# Designing a minibinder for the YjcQ protein

The target is the YjcQ protein from Negativicutes.

Target sequence: MANFKLIYQILSLLDKYLDYDEPDWDKLSAENFKVSEKRFVSIMIMLYEAGYIDGIDIIHLGGNERDLKYIDPSITLKGLEYLEQNDLMHKAYRLLKGIKDVTPGA

Starting binder sequence: SIVYIYFRLVKKVISTTKLVIKYYLDGKNREKYELFRSRLIKYTRMAIQAFDLILIRYREAHGIEDEDTEILKALADFFQ

Predicted complex (target, then binder):
């Protein structure tokens, strides 16, 4: 099953960077999203092959190992429409995160 | 909506064009010039795709096809 949280995070970052002239691509990383490298690469490849993102190359390391080369990562029109269709889930996630951040002092 | 996405892309085409011109005239950073030139091509292609979708969805939303309209006109004329 795809990780909807990670998918949302990747697409939301690339959507945000659509409005930026000089994105910080260090933020597009397993470390930033606090997931394993294997999970991050797998989801990025899935998004690329499904047409939600572009601007990357898939590098085959041998066997079943694959890695990414960033050319100019970008969200596609399909990815933008996906985010709009799932806007309610995105708003709910941000609301729940905000509740956790404002933990009662009691 | 697809219309909102289209206008975001048009704004990006305009702003990216300004950056291409800036780095072309500056001449000091070929890497940035080529990056923004590549982005300009990409954003223009995306904007065209979004515009095509606007046209398709407009026809579907209004139930208007050129063929359907001609058929209805022909039937109206026949029953006069």
């Amino acid at each position: 099953m795809a990780n909807f949280k990670l998918i949302y995070q990747i697409l939301s970052l690339l959507d945000k960077y659509l409005d930026y002239d000089e994105p910080d691509w260090d933020k597009l990383s397993a470390e930033n999203f606090k997931v394993s490298e294997k999970r991050f690469v797998s989801i990025m490849i899935m998004l690329y092959e499904a047409g939600y993102i572009d601007g990357i190359d898939i590098i085959h390391l041998g066997g079943n190992e694959r890695d990414l080369k960033y050319i100019d990562p970008s969200i596609t029109l399909k990815g933008l429409e996906y985010l709009e269709q799932n806007d309610l889930m995105h708003k709910a996630y941000r609301l729940l995160k905000g509740i956790k951040d404002v933990t009662p002092g009691a | 909506s697809i219309v909102y996405i289209y206008f975001r892309l048009v704004k990006k085409v305009i702003s990216t064009t300004k950056l291409v011109i800036k780095y072309y005239l500056d001449g000091k950073n070929r890497e940035k010039y080529e990056l923004f030139r590549s982005r300009l091509i990409k954003y223009t292609r995306m904007a065209i795709q979004a515009f095509d979708l606007i046209l398709i969805r407009y026809r579907e939303a209004h139930g208007i096809e050129d063929e359907d309209t001609e058929i209805l006109k022909a039937l109206a004329d026949f029953f006069q």

All structures and binding effects here come from computation, not from measurement.

## The binder's N-terminal end

Is a binder carrying Ser1→Tyr, Ile2→Thr and Phe36→Tyr predicted to bind more tightly or more loosely than its parent, the best design so far? More loosely. In the parent, Ser1 makes a backbone hydrogen bond to target Glu84, Ile2 grazes target Leu77 and Glu81, and Phe36 grazes target Asp21. The variant cannot be placed reliably on the target, and no single change can take the blame.

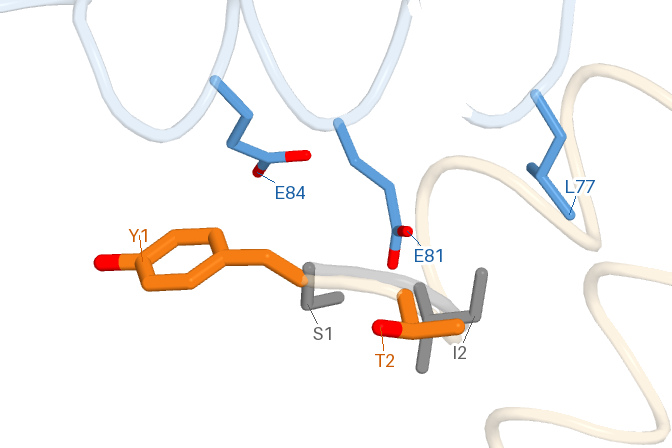
Ser1→Tyr and Ile2→Thr are laid onto the parent's pose, with old side chains gray, new ones orange, and target Leu77, Glu81 and Glu84 blue. In every panel, a dashed line is a polar contact in that particular model; only those that persist from model to model count as bonds in the text.

Should Arg8→Tyr, in the binder's first helix, make binding more or less avid? Less avid, by prediction. Arg8 forms salt bridges with target Asp15 and Asp19, whereas the variant has no dependable binding position. A neutral ring probably cannot replace a positive charge between two carboxylates.

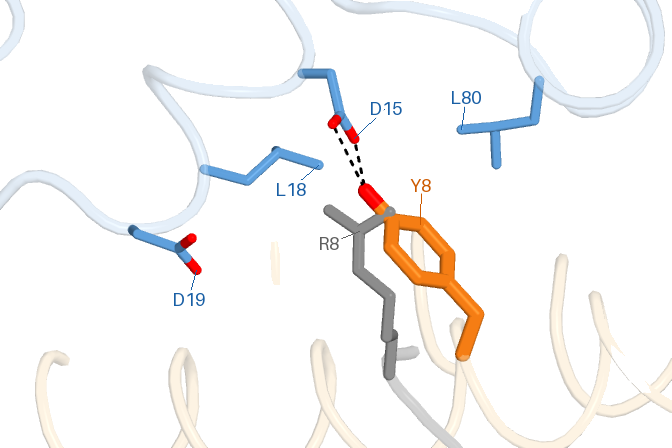
Arg8→Tyr is shown with target Asp15, Leu18, Asp19 and Leu80.

## Along the second helix

Does Arg57→Asn compromise binding? No, predicted binding stays about the same. The salt bridge to target Glu81 disappears and asparagine finds no lasting partner, while binder Ile5 gains a contact with Glu81. That bridge appears dispensable, but the change offers no advantage and is not kept.

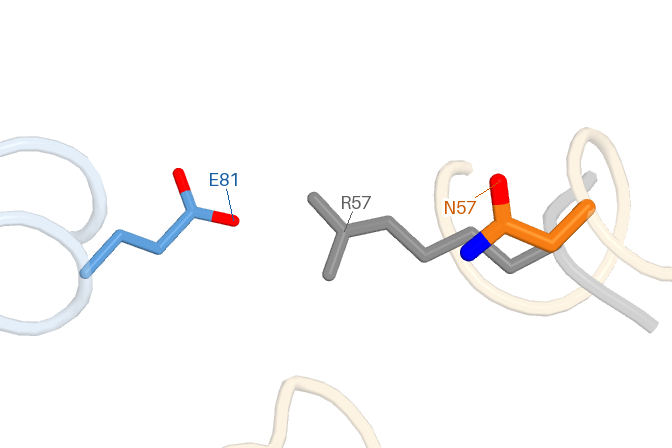
Arg57→Asn is shown with target Glu81.

Would the Met46→Arg variant outcompete the parent for the target? No, it is expected to lose. Met46 rests against target Thr76, and with arginine the binder's placement becomes uncertain. A charged group may be poorly accommodated so near target Leu77 and Leu80.

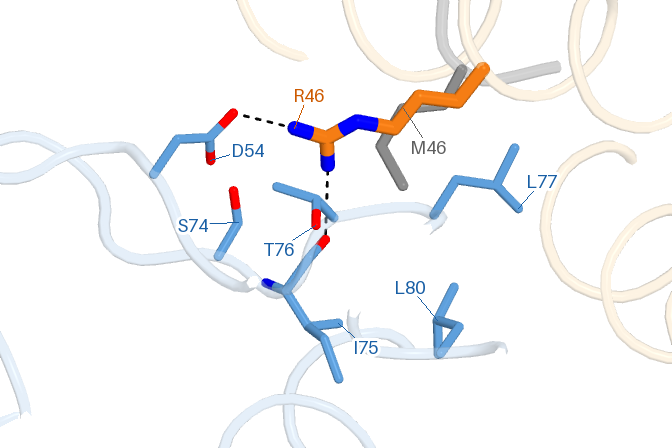
Met46→Arg is shown with target residues including Thr76, Leu77 and Leu80.

Is the Met46→Thr variant going to bind worse? No, about equally, as modelled. Threonine touches target Leu77 instead of Thr76, and binder Lys42 gains a hydrogen bond to target Ser74. The position seems to accept a smaller uncharged residue more readily than a long charged one. The parent keeps methionine.

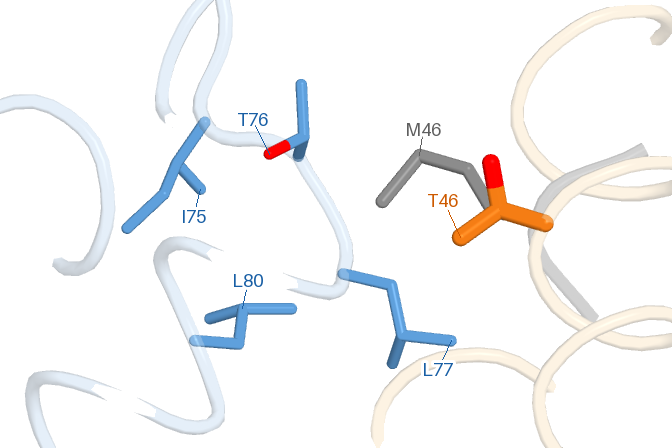
Met46→Thr is shown with target Ile75, Thr76, Leu77 and Leu80.

Does Lys42→Gln strengthen, weaken or preserve binding? It weakens it, by this prediction. Lys42 pairs with target Asp72 and lies against Ser74, while the variant finds no convincing fit. Glutamine can form hydrogen bonds but no salt bridge, which suggests that charge matters here.

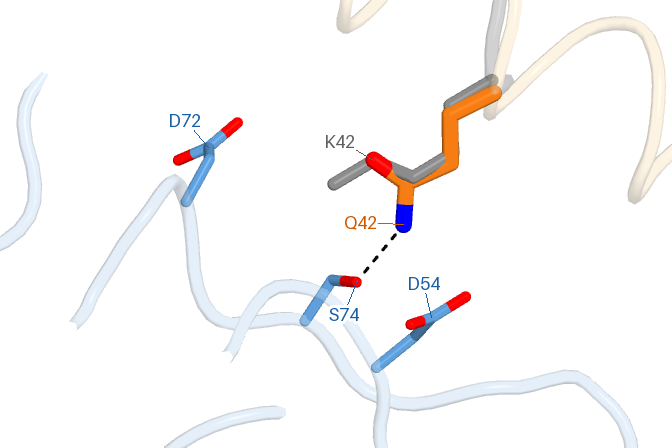
Lys42→Gln is shown with target Asp54, Asp72 and Ser74.

## Facing the target's helices

Is the Arg8→Lys variant predicted to bind more tightly or more loosely? More loosely. Lysine keeps the charge, yet the binder is no longer placed with confidence. Arginine's broad guanidinium group may span target Asp15 and Asp19 in a way that neither lysine's single amine nor tyrosine can.

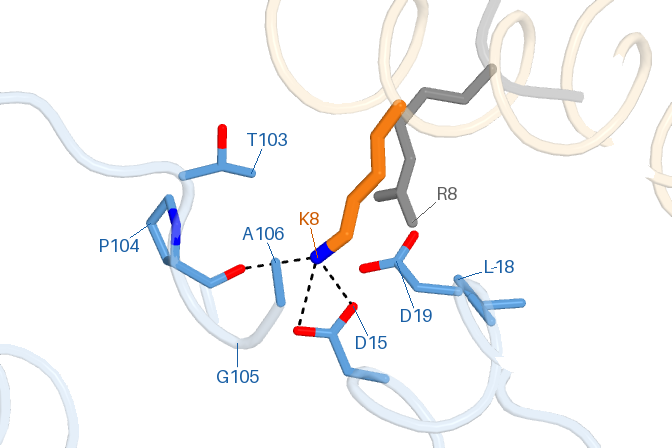
Arg8→Lys is shown with target residues including Asp15, Leu18 and Asp19.

Should Leu9→Glu make binding more or less avid? Far less avid, by prediction. Leu9, in the first helix, only brushes target Leu18, and the variant's position is unresolved. So light a contact hardly explains the size of the loss. One possibility is that a negative charge is costly beside a leucine on an already acidic surface.

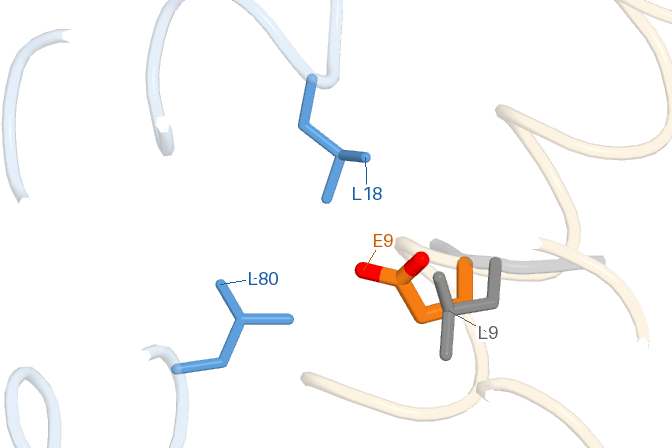
Leu9→Glu is laid onto the parent's pose, with target Leu18 and Leu80.

Does Arg57→Trp compromise binding? Yes, predicted binding suffers. Arg57 pairs with target Glu81, and no trustworthy complex emerges with tryptophan. Since asparagine gives up that salt bridge without penalty, the bulky ring is the likelier problem.

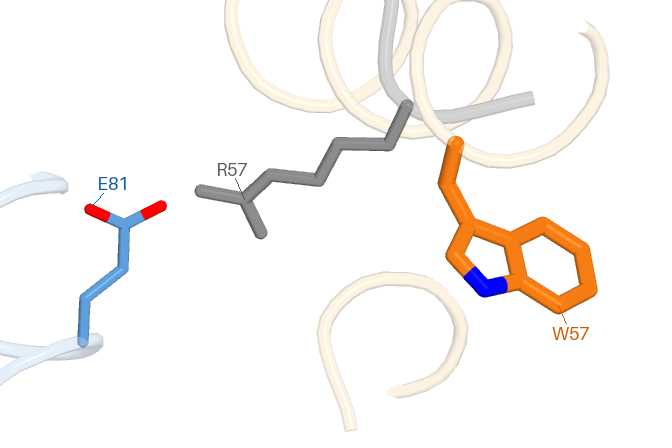
Arg57→Trp is shown with target Glu81.

## The target loops at Asp72 and Asp21

Would the Lys42→Arg variant outcompete the parent? Yes, it is expected to. Arginine retains the salt bridge to target Asp72 and the contact with Ser74, and adds a hydrogen bond to the Asp72 backbone. Its extra donors plausibly let it engage side chain and backbone together. This variant replaces the starting design as the parent.

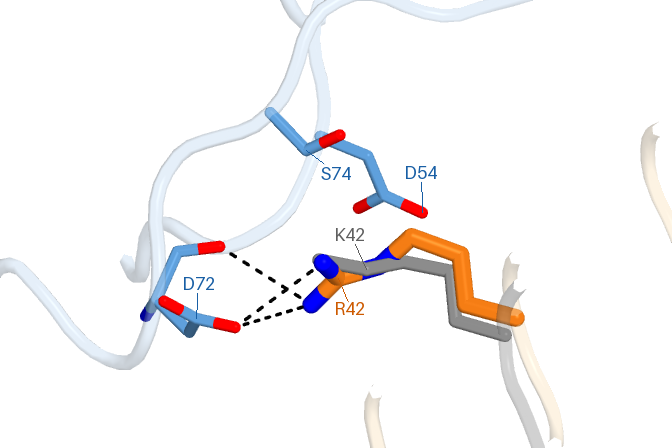
Lys42→Arg is shown with target Asp54, Asp72 and Ser74.

Is the Lys12→Arg variant going to bind worse? No, better, as modelled. At this first-helix position, both residues form a salt bridge with target Asp21 and a hydrogen bond to the backbone of target Leu18. Arginine leans on target Asp19, where lysine leans on Leu18, and its flat, charged tip may fit this acidic stretch better. The change is carried forward alongside Arg42.

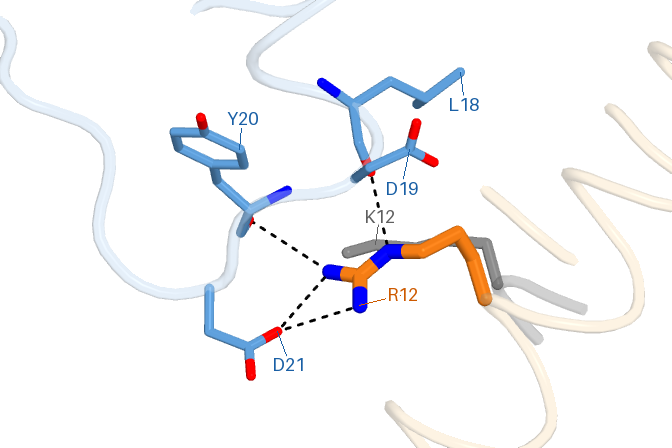
Lys12→Arg is shown with target Leu18, Asp19, Tyr20 and Asp21.

Does Phe36→Tyr, in the second helix, strengthen, weaken or preserve binding when made alone? It weakens it, by this prediction. Both rings lie against target Asp21, and tyrosine adds a hydrogen bond to that residue's backbone. The contacts do not explain the loss, though taking a hydroxyl out of water can cost more than its new bond repays.

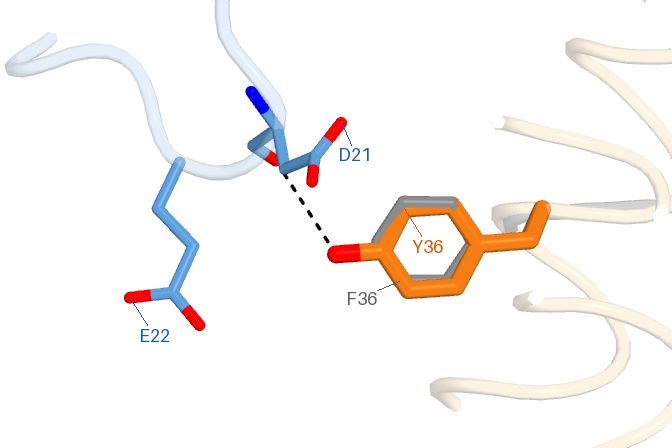
Phe36→Tyr is shown with target Asp21 and Glu22.

Is the Arg12→Met variant predicted to bind more tightly or more loosely? Far more loosely. Methionine touches target Leu18 but gives up the backbone hydrogen bond, the Asp19 contact and the Asp21 salt bridge. Binder Leu19 also loses touch with target Asp21, while binder Ile5 gains contact with target Glu81. Nonpolar contact seems a poor substitute for the charge and donors that lysine and arginine supply.

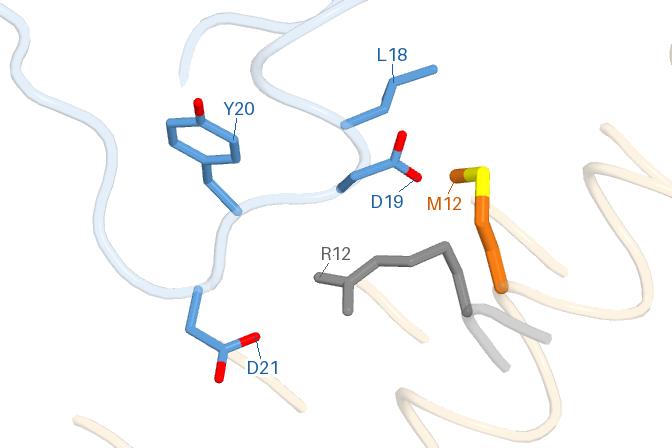
Arg12→Met is shown with target Leu18, Asp19, Tyr20 and Asp21.

## Across the binding face

Should Ser1→Lys make binding more or less avid? Far less avid, by prediction. Serine's backbone hydrogen bond to target Glu84 is lost, and lysine only skims target Glu84 and Leu88. A positive charge near an acid is apparently not enough, and the longer side chain may disturb how the chain's end sits.

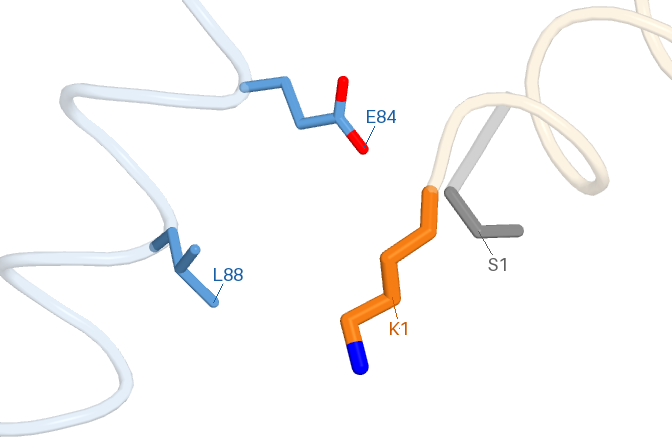
Ser1→Lys is shown with target Glu84 and Leu88.

Does Arg39→Lys, in the second helix, compromise binding? Yes, predicted binding is weaker. Lysine still touches target Asp72 and forms the salt bridge, but loses the hydrogen bond to the backbone of target Asp21. Binder Arg42 also loses its bond to the Asp72 backbone. Arg39 appears to link two target loops, of which lysine holds only one.

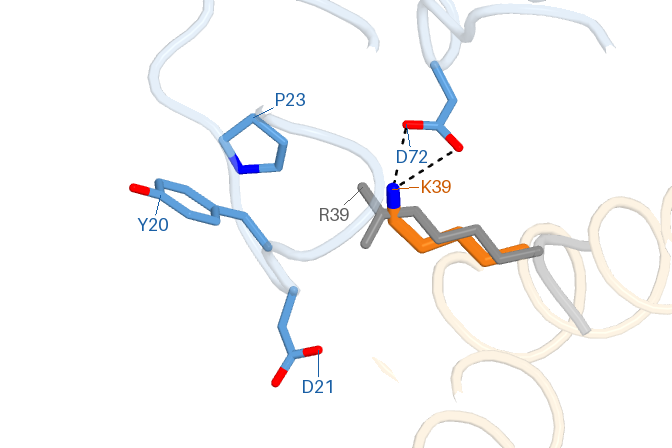
Arg39→Lys is shown with target Tyr20, Asp21, Pro23 and Asp72.

Would the Leu53→Phe variant outcompete the parent? No, it is expected to lose by a wide margin. Leu53, in the second helix, makes only glancing contact with target Leu77 and Glu81, whereas phenylalanine presses against Leu77. The fuller contact does not account for the result, although a rigid ring might crowd the site.

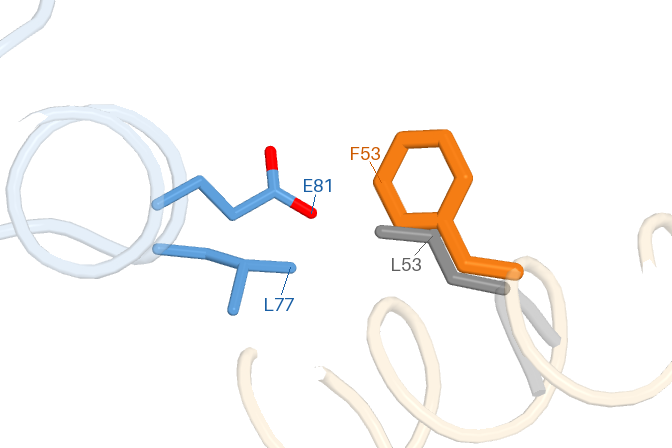
Leu53→Phe is shown with target Leu77 and Glu81.

Is a variant with Glu31→Asp, Arg42→Lys and Ala74→Phe going to bind worse? Yes, worse, as modelled. Binder positions 31 and 74, in the second and third helices, make no persistent target contact before or after. Lys42 pairs with target Asp54 and abandons arginine's contacts with Asp72 and Ser74. The earlier Lys42→Arg trial makes this reversal a likely contributor, but the other changes may matter too.

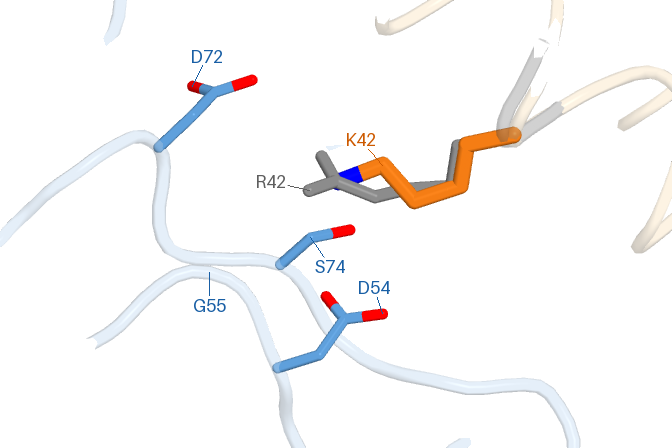
Arg42→Lys is shown with target Asp54, Gly55, Asp72 and Ser74.

Do Ser15→His, Phe36→Trp and Glu60→Lys together strengthen, weaken or preserve binding? They strengthen it, by this prediction. In the first helix, Ser15 has no stable target partner, but histidine lies against target Asp21 and hydrogen-bonds to it. Trp36 maintains the ring contact with Asp21, while binder Leu19 loses its own contact there. Position 60, in the second helix, has no steady contact either way, though lysine might suit the acidic surface from a distance. The credit cannot be divided, and all three changes are kept.

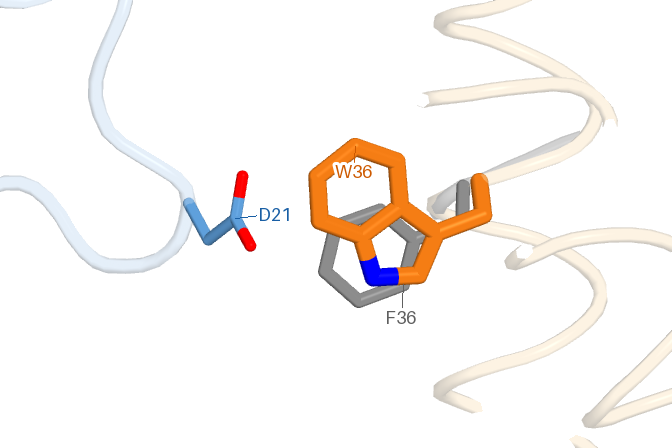
Phe36→Trp is shown with target Asp21.

## The whole interface

The best design carries Lys12→Arg, Ser15→His, Phe36→Trp, Lys42→Arg and Glu60→Lys. It is predicted to bind far better than the starting design, and its interface is modelled with confidence.

Final binder sequence: SIVYIYFRLVKRVIHTTKLVIKYYLDGKNREKYELWRSRLIRYTRMAIQAFDLILIRYRKAHGIEDEDTEILKALADFFQ

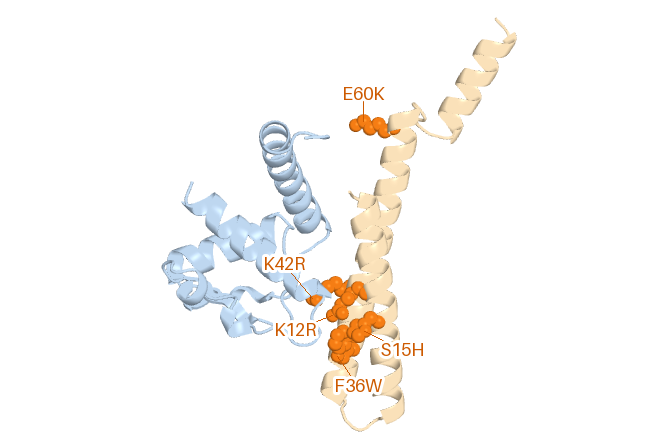
The final complex is shown with the target pale blue, the binder pale orange, and side chains that differ from the start as orange spheres.

The predictions favor arginine at binder positions 8, 12, 39 and 42, and lysine does worse at each. Arg8 meets target Asp15 and Asp19, Arg12 meets Asp21, Arg39 meets Asp72, and Arg42 meets Asp54 and Asp72. In the final model each also hydrogen-bonds to the target's backbone, suggesting that the shape of the charged group matters along with its charge. Binder His15 and Trp36 sit against target Asp21, though they are supported only as a set with Lys60.

Beside this charged network, binder Ile5 covers target Leu80, Tyr43 covers target Leu18, Met46 covers target Thr76, and Ala50 and Leu53 cover target Leu77. The predictions favor keeping serine at binder position 1 and leucine at 9 and 53, and they tolerate threonine at 46 and asparagine at 57. They disfavor removing the positive charge at 8, 12 or 42, and introducing lysine at 1, glutamate at 9 or arginine at 46. They also argue against tyrosine at 36 and bulky rings at 53 or 57, even where the new side chain adds a contact.